Interviewer: The target is a CdiI immunity protein domain-containing protein, with this sequence: MRHTLTDLARCLWGDEYGPTPACDAPWQHEESYFTELLTFAGPDEILAMLRTLCPHVVDGYLPVWVRNLAHRLLLLQCPDDPALLREAANSLYSHGPDWDDIAEELTGRADALEA

The starting binder is a nanobody, numbered sequentially along its chain: QVQLVESGGGLVQAGGSLRLSCAASGSSFVIGAMGWYRQAPGKQREVVATSYRKIAPDYADSVKGRFTISRDNDKNTVDLQMNNLKPEDTADYYCRAKEGLGPWSEESYWGQGTQVTVSS

Here is the predicted structure of the unmutated complex.
Amino acid sequence: MRHTLTDLARCLWGDEYGPTPACDAPWQHEESYFTELLTFAGPDEILAMLRTLCPHVVDGYLPVWVRNLAHRLLLLQCPDDPALLREAANSLYSHGPDWDDIAEELTGRADALEA
Amino acid sequence: QVQLVESGGGLVQAGGSLRLSCAASGSSFVIGAMGWYRQAPGKQREVVATSYRKIAPDYADSVKGRFTISRDNDKNTVDLQMNNLKPEDTADYYCRAKEGLGPWSEESYWGQGTQVTVSS
């Protein structure tokens, strides 16, 4: 059985608005296993997880560190996509001000690409 | 702990307008995103609109052009102006907010809800 990032994240952090997948195996509750899969994941899988579990950010089940890592890994693979740059900045702005300098840089990069 | 208090709900005829307000209090940190959700009888709770600190808000497709979310960061309030209301907008409306607890942590809060009923 293949485990998606989305399924594993639901086992680790839950889903307030939908059914939880079967989470019977012990490794489905290990953050290290999720993290390894995340670091090897392609852009489509990362984006599917983010849009499923954090569709409007306020709804997000993902811890701040997970969202930040996922967006960074996505942007490393897709560095010149202004929509993805803005999505990452949006996620940073939804938190407190701790990441505002980075969010401003990402927004500036998106603006430059669209100019 | 953050407390969210909604107001402005009520009964209105189709085509009418209402303004919902949500005030956040008790925060020792910065309130990040704030949003409005609704739940109609027998349906799942759905997002209506989300206000972010420094970028344009998002809206559910079903309310675009009719609803406007606005935010006062000084007062930690978020308002939802609902125009051209339809019977299908009838629901309990809930405010939700995220409080940033430093660079790595956040907490999420819900309001008690306010009822909106749109009669035909």
């Amino acid at each position: 059985m293949r485990h998606t990032l989305t399924d594993l994240a639901r086992c680790l952090w839950g889903d307030e608005y939908g059914p939880t997948p079967a989470c019977d195996a012990p490794w489905q509750h290990e953050e290290s296993y999720f993290t390894e899969l995340l670091t090897f994941a392609g852009p489509d899988e990362i984006l599917a997880m983010l849009r499923t579990l954090c569709p409007h950010v306020v709804d997000g089940y993902l811890p701040v560190w997970v969202r930040n890592l996922a967006h960074r890994l996505l942007l490393l693979q897709c560095p010149d996509d202004p929509a993805l740059l803005r999505e990452a900045a949006n996620s940073l702005y939804s938190h407190g001000p701790d990441w505002d300098d980075i969010a401003e840089e990402l927004t500036g990069r998106a603006d430059a690409l669209e100019a | 702990q953050v407390q969210l208090v909604e107001s402005g709900g009520g009964l209105v005829q189709a085509g009418g307008s209402l303004r919902l307000s949500c005030a956040a209090s008790g925060s020792s940190f910065v309130i990040g995103a704030m949003g409005w959700y609704r739940q109609a009888p027998g349906k799942q709770r759905e997002v209506v609109a989300t206000s972010y600190r420094k970028i344009a808000p998002d809206y559910a497709d079903s309310v675009k052009g009719r609803f406007t979310i606005s935010r006062d960061n000084d007062k930690n309030t978020v308002d939802l102006q609902m125009n051209n209301l339809k019977p299908e907008d009838t629901a309990d409306y809930y405010c939700r907010a995220k409080e940033g607890l430093g660079p790595w942590s956040e907490e999420s809060y819900w309001g008690q809800g306010t009822q909106v009923t749109v009669s035909s």

Designer: All structures and binding effects here are computed by a model, not measured.

Interviewer: The first trial puts lysine in place of the binder's Arg96, in CDR3. The arginine forms a salt bridge with target Glu16, hydrogen-bonds to Tyr17 and the Val58 backbone, and rests against Val58. What happens?

Designer: The swap is predicted to be neutral, so the starting design stays. Lysine keeps the target Val58 contacts and trades Glu16 and Tyr17 for a salt bridge with Asp59. One acidic partner apparently substitutes for another.

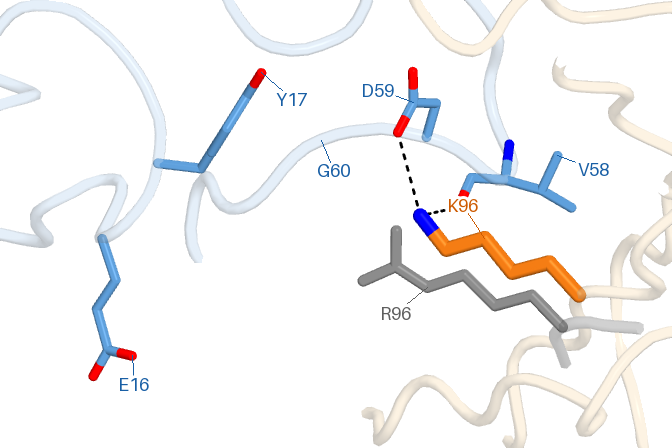
Lysine (orange) in place of binder Arg96 (gray), with target Glu16, Tyr17, Val58 and Asp59 in blue. Each close-up shows one of several predicted models, with close polar atoms joined by dashes; only those that persist from model to model count as bonds in the text.

Interviewer: What about isoleucine in place of Lys98? This CDR3 lysine hydrogen-bonds to the target's Val57 backbone and touches Val58, close to the positive Arg67.

Designer: It is predicted to be tolerated, without gain, and is not kept. Isoleucine lies against target Val58 and His95. That packing and relief from charge repulsion may offset the lost hydrogen bond.

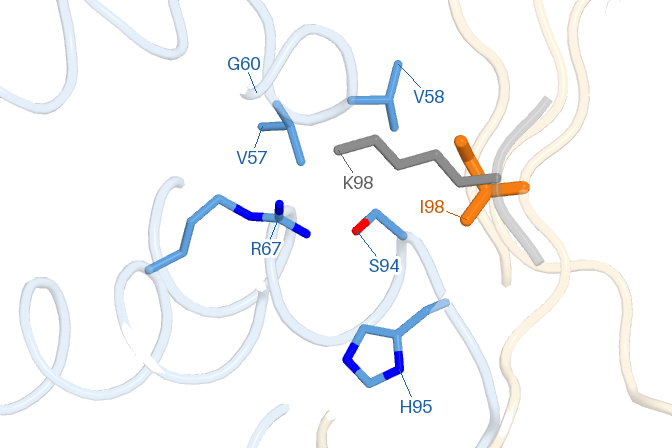
Isoleucine in place of binder Lys98, near target Val57, Val58, Arg67 and His95.

Interviewer: The next trial pairs lysine in place of Arg53, in CDR2, with phenylalanine in place of Trp104, in CDR3. On the target, the arginine hydrogen-bonds to the Tyr93 and Gly96 backbones, touches Gly96 and Pro97, and pairs with Asp100. The tryptophan only grazes Val64, Trp65 and Trp99.

Designer: Together they are predicted to be beneficial, giving the best design so far. Lys53 keeps the salt bridge to target Asp100 and leans on Tyr93, while Phe104 settles against target Trp99. Binder Lys98 also gains a hydrogen bond to target Ser94. The smaller side chains may fit more easily, but neither swap can be credited alone.

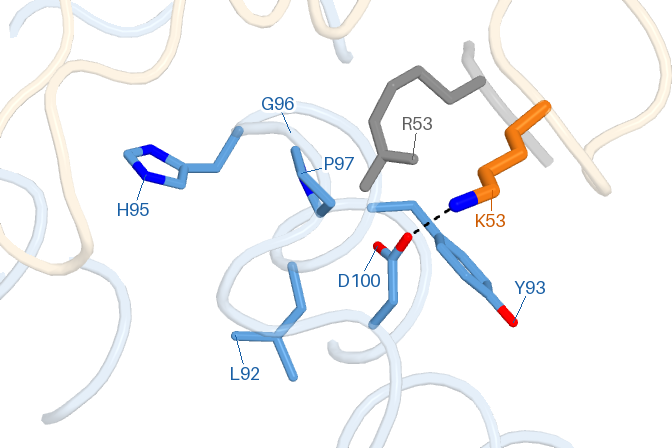
Lysine in place of binder Arg53, beside target Tyr93, Gly96, Pro97 and Asp100.

Interviewer: On that design comes histidine in place of Gly32, in CDR1, with tyrosine in place of Ala56, in CDR2. The glycine skims target Ser94, His95 and Gly96, and the alanine has no consistent contact.

Designer: This is expected to be a far weaker binder and is dropped. It cannot be placed reliably on the target, so there are no contacts to show which swap is responsible.

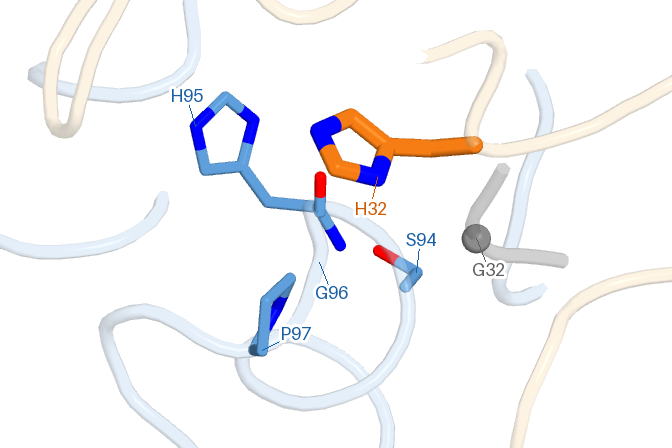
Histidine in place of binder Gly32, with target Ser94, His95, Gly96 and Pro97.

Interviewer: And histidine in place of binder Gly32 alone, beside that same target stretch?

Designer: It is predicted to be severely damaging, again with no dependable bound arrangement. Histidine is enough to cause the loss, probably because its ring needs space that glycine leaves to the target.

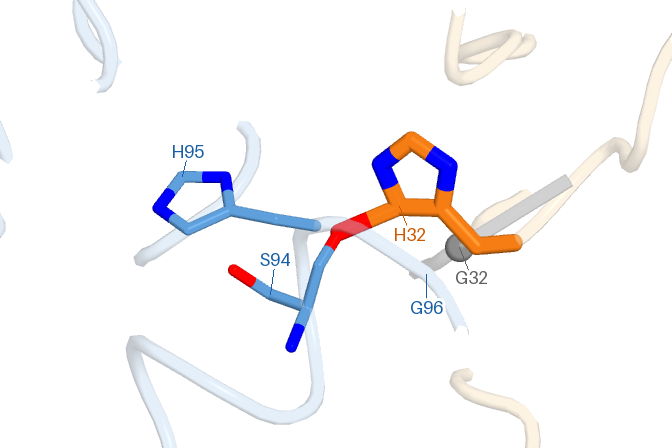
Histidine in place of binder Gly32, facing target Ser94, His95 and Gly96.

Interviewer: In CDR3, what does lysine do in place of Gly102, whose backbone hydrogen-bonds to target His95?

Designer: It is expected to reduce affinity sharply, so glycine stays. No trustworthy complex emerges. The loop may need glycine's small size or its access to unusual backbone angles.

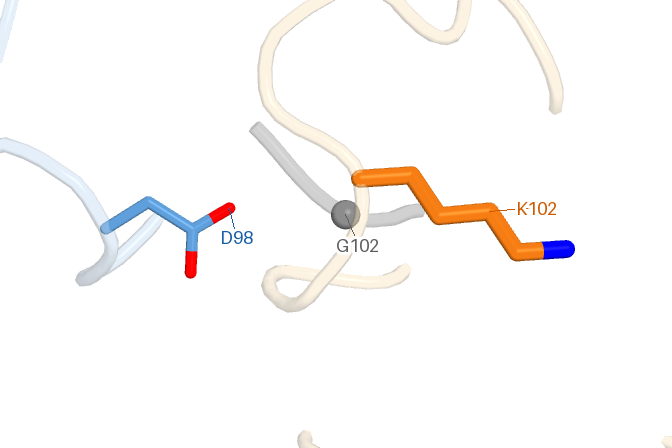
Lysine in place of binder Gly102, near target Asp98.

Interviewer: Next is alanine in place of Tyr52, in CDR2. In the best design so far, this tyrosine lies against target Tyr93 and hydrogen-bonds to its backbone.

Designer: The swap is predicted to be advantageous and is carried forward. Alanine merely brushes target Val57, so the contacts don't explain the gain. Perhaps removing a bulky ring lets the surrounding surfaces fit more comfortably.

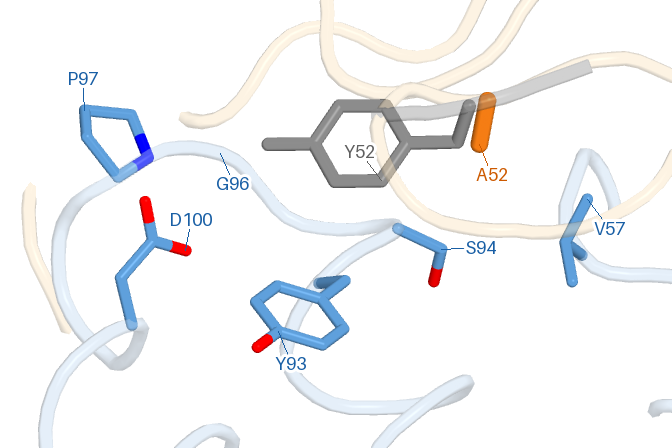
Alanine in place of binder Tyr52, with target Val57, Tyr93 and Ser94.

Interviewer: With Ala52 in the binder, how do histidine in place of Gly32 and tyrosine in place of Ala56 fare? The glycine lightly touches target Tyr93 through Gly96, while Ala56 still has no regular partner.

Designer: The pair is predicted to be deleterious and is not kept. Histidine meets target His95, Gly96 and Pro97, while tyrosine finds no lasting contact. Binder Val30 loses target Pro97, and binder Gly100 loses its backbone hydrogen bond to target His95, suggesting that histidine displaces its neighbours.

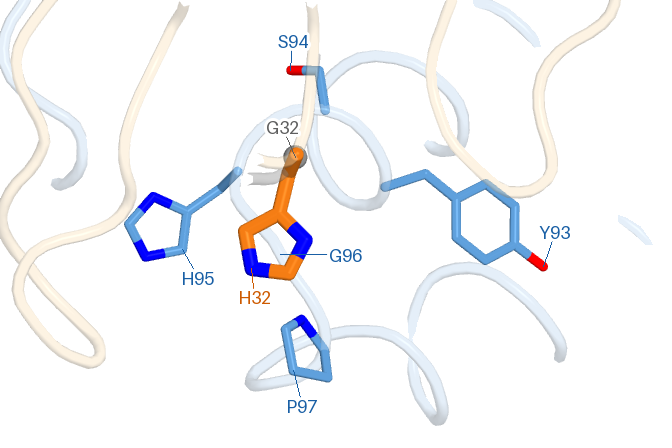
Histidine in place of binder Gly32, alongside target Tyr93 through Pro97.

Interviewer: What about phenylalanine in place of Ser108, a CDR3 residue that just reaches target Val58 and Gly60?

Designer: That is expected to enhance affinity, and it joins the best design so far. The ring covers target Val58, Asp59 and Gly60. Binder Arg96 gains a hydrogen bond to the target's Val58 backbone while losing Glu16. A larger hydrophobic side chain probably buries loop surface that serine leaves exposed.

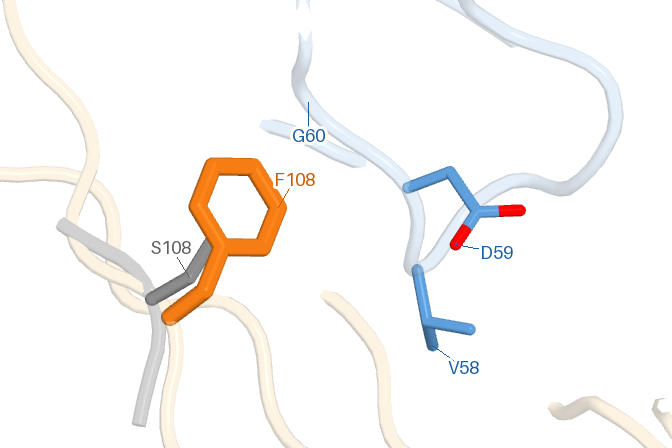
Phenylalanine in place of binder Ser108, beside target Val58, Asp59 and Gly60.

Interviewer: The next trial has tyrosine in place of binder Gly32, which still grazes target Tyr93 through Gly96.

Designer: It is predicted to be strongly deleterious. Tyrosine contacts target Gly96 and Pro97, but as with histidine, binder Val30 loses Pro97 and binder Gly100 loses its bond to target His95. Contacts gained elsewhere don't compensate. There seems to be no room for a ring, and glycine remains.

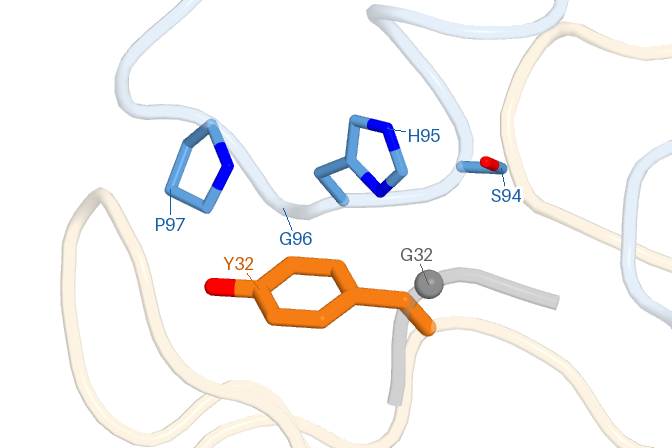
Tyrosine in place of binder Gly32, with target Ser94 through Pro97.

Interviewer: And leucine in place of Val30, the CDR1 residue resting on target Pro97?

Designer: The effect is predicted to be neutral, and valine stays. Leucine rests on the same proline, so either aliphatic side chain seems adequate.

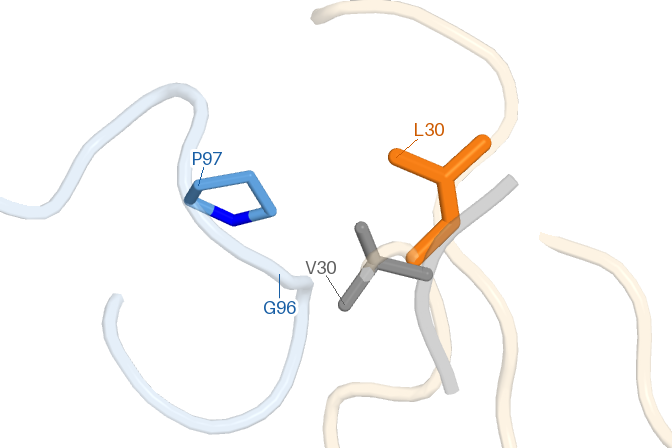
Leucine in place of binder Val30, near target Gly96 and Pro97.

Interviewer: What happens with leucine in place of Glu106? This CDR3 glutamate forms a salt bridge with target Arg67, hydrogen-bonds to His95, and lies against Val64 and His95.

Designer: The result is expected to be a much weaker binder and is discarded. Leucine retains only target Val64, and binder Gly100 and Gly102 also lose their backbone bonds to target His95. The carboxylate likely both balances Arg67 and helps position CDR3, which a hydrocarbon cannot do in the same way.

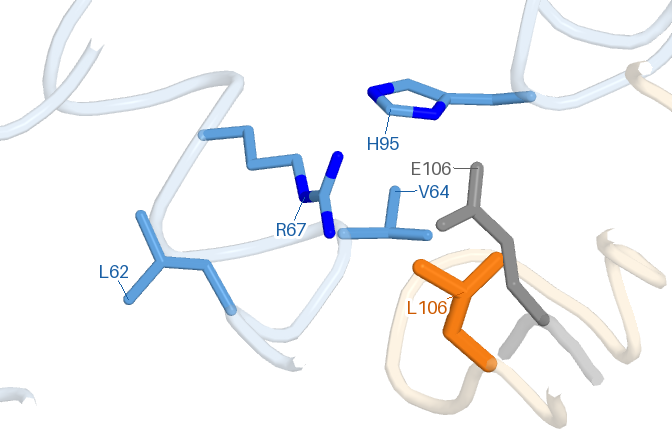
Leucine in place of binder Glu106, among target Val64, Arg67 and His95.

Interviewer: How does isoleucine in place of binder Lys98 fare in this background? The lysine still bonds to the target's Val57 backbone near Arg67, and now also touches and hydrogen-bonds to Ser94.

Designer: Here it is predicted to be damaging, so lysine stays. Isoleucine sits against target Val58 and Ser94, but its side chain cannot hydrogen-bond. The lysine's added Ser94 bond may explain why a formerly neutral swap now has a cost.

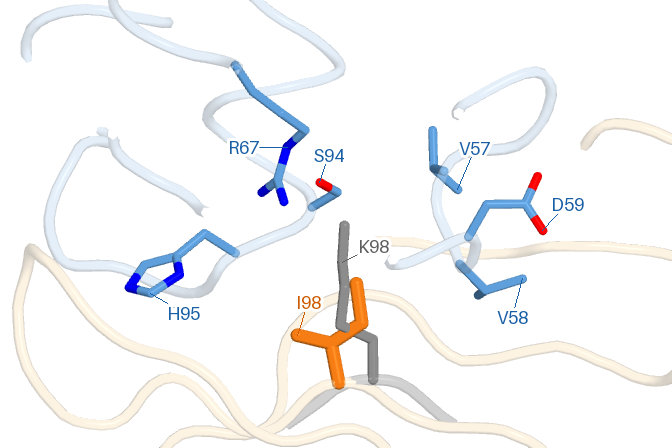
Isoleucine in place of binder Lys98, with target Val57, Val58, Arg67 and Ser94.

Interviewer: Next is lysine in place of Gly100, in CDR3, whose backbone hydrogen-bonds to that of target His95.

Designer: It is expected to reduce affinity and is not adopted. Lysine touches target His95 and forms a salt bridge with Asp98, but the backbone bond disappears, and binder Pro103 loses its hold on target Asp98 and Trp99. The new charge pair apparently cannot pay for a shifted loop.

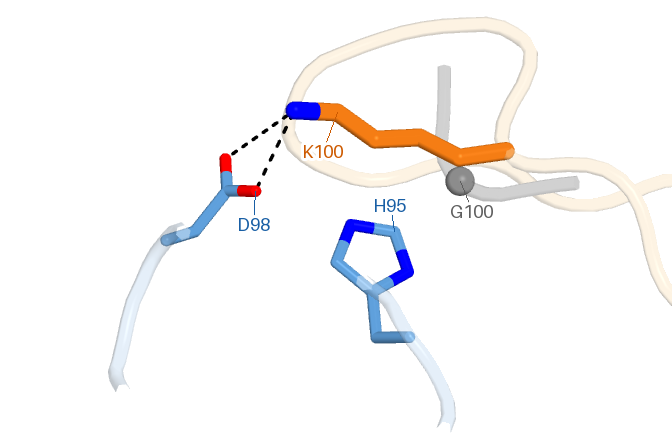
Lysine in place of binder Gly100, beside target His95 and Asp98.

Interviewer: What about aspartate in place of binder Gly102, with its backbone bond to target His95?

Designer: That is predicted to be highly damaging, with no reliable placement on the target, so glycine is retained. Since both charges fare badly here, the likelier problem is crowding or backbone shape.

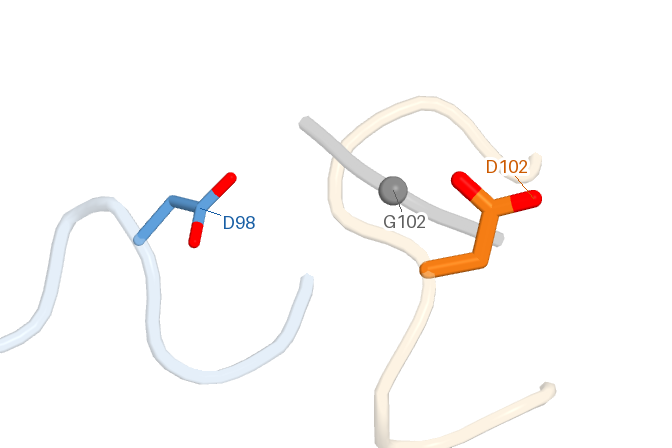
Aspartate in place of binder Gly102, near target Asp98.

Interviewer: And valine in place of binder Gly100, the backbone partner of target His95?

Designer: This variant is expected to be a weaker binder and is set aside. Valine touches target His95 without the backbone bond, and binder Pro103 no longer lies against target Trp99. Lysine causes those losses too, suggesting that this loop shape depends on glycine.

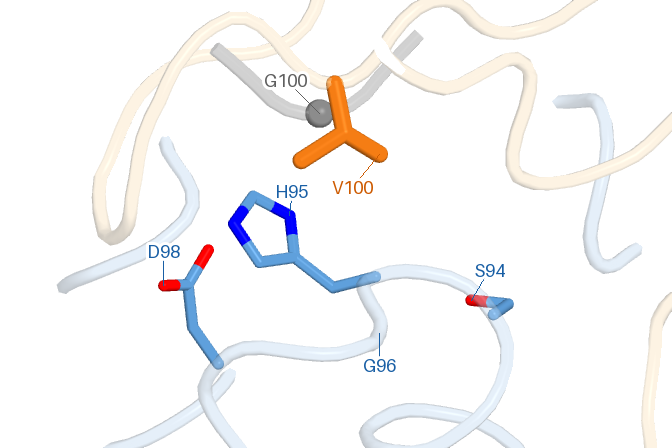
Valine in place of binder Gly100, with target Ser94, His95, Gly96 and Asp98.

Interviewer: In CDR1, what does threonine do in place of Ser28, which has no persistent target contact?

Designer: It is predicted to be neutral, and serine stays. Threonine finds no steady partner either, as might be expected for a conservative swap away from the interface.

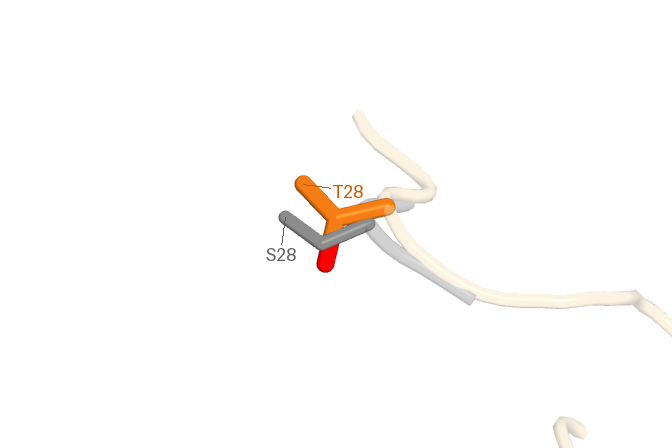
Threonine in place of binder Ser28, with no target residue close enough to draw.

Interviewer: What about leucine in place of binder Phe108, which covers target Val58, Asp59 and Gly60?

Designer: Leucine is predicted to be tolerated, with no advantage, so phenylalanine remains. It touches only target Gly60, which suggests that hydrophobic bulk matters more than the ring's full reach.

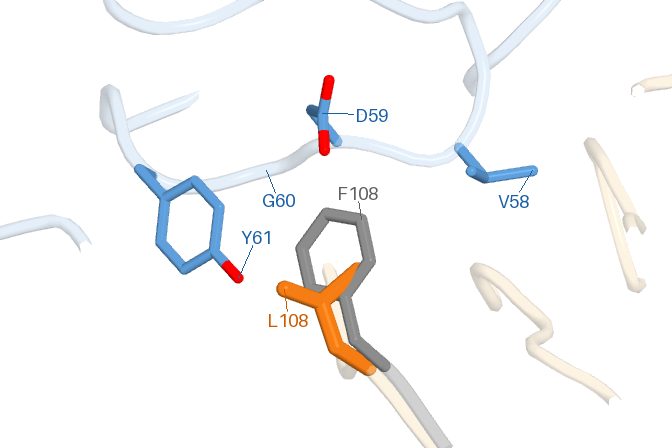
Leucine in place of binder Phe108, alongside target Val58 through Tyr61.

Interviewer: And tyrosine in place of binder Ala52, which now just brushes target Ser94?

Designer: Restoring tyrosine is predicted to be deleterious, so alanine stays. The ring contacts target Val57 and Asn90, while target Ser94 loses binder Ile55 and engages binder Ala33. Those contacts don't clearly explain the loss, but the smaller residue is favored in both backgrounds.

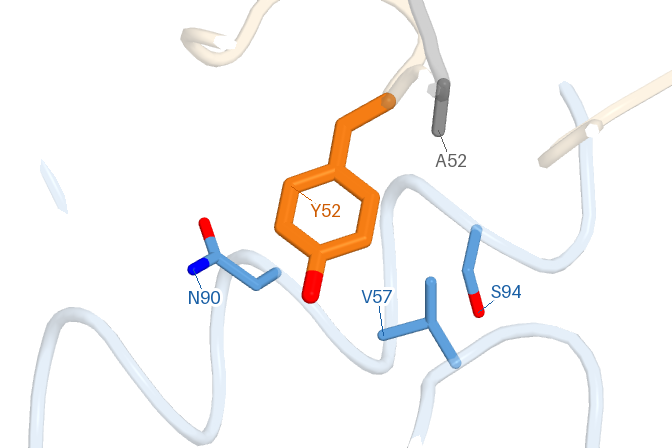
Tyrosine in place of binder Ala52, near target Val57, Asn90 and Ser94.

Interviewer: Which design is best overall?

Designer: The one carrying Ala52, Lys53, Phe104 and Phe108. It is expected to be a far stronger binder than the start, and its interface is predicted with confidence.

Its sequence is: QVQLVESGGGLVQAGGSLRLSCAASGSSFVIGAMGWYRQAPGKQREVVATSAKKIAPDYADSVKGRFTISRDNDKNTVDLQMNNLKPEDTADYYCRAKEGLGPFSEEFYWGQGTQVTVSS

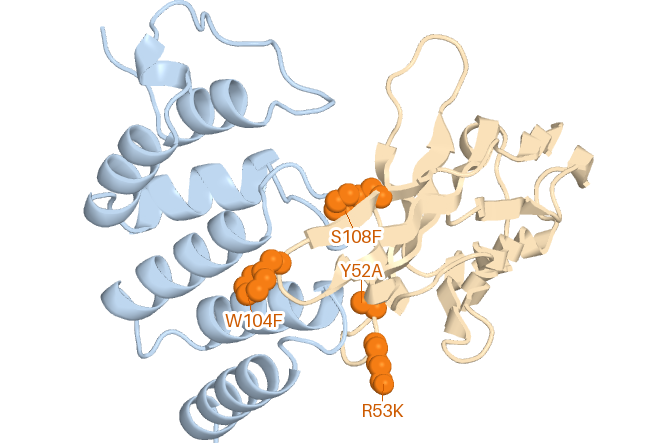
The whole final complex, with the target pale blue, the binder pale orange and the side chains that differ from the start as orange spheres.

Interviewer: What does this target want from a binder?

Designer: The predictions favor a CDR3 fitted closely around target His95. Binder Gly100 and Gly102 bond to it through their backbones, while Pro103 and Phe104 lie against target Trp99. Binder position 106 favors glutamate, which engages target Arg67 and His95, and position 98 favors lysine once it can bond to both target Val57 and Ser94.

Along the target's Val58 to Gly60 loop, which binder framework Tyr37 also contacts, they favor a sizeable hydrophobic residue at binder position 108. Arginine and lysine do equally well at 96 in the starting design. In CDR2 they favor alanine at 52, with Lys54 and Ile55 against target Tyr93. In CDR1, valine or leucine at 30 suits target Pro97.

They argue against rings at binder positions 32 and 52, side chains at 100 and 102, and hydrophobic replacements at 98 and 106. New contacts there repeatedly fail to make up for the fit or hydrogen bonds they appear to cost.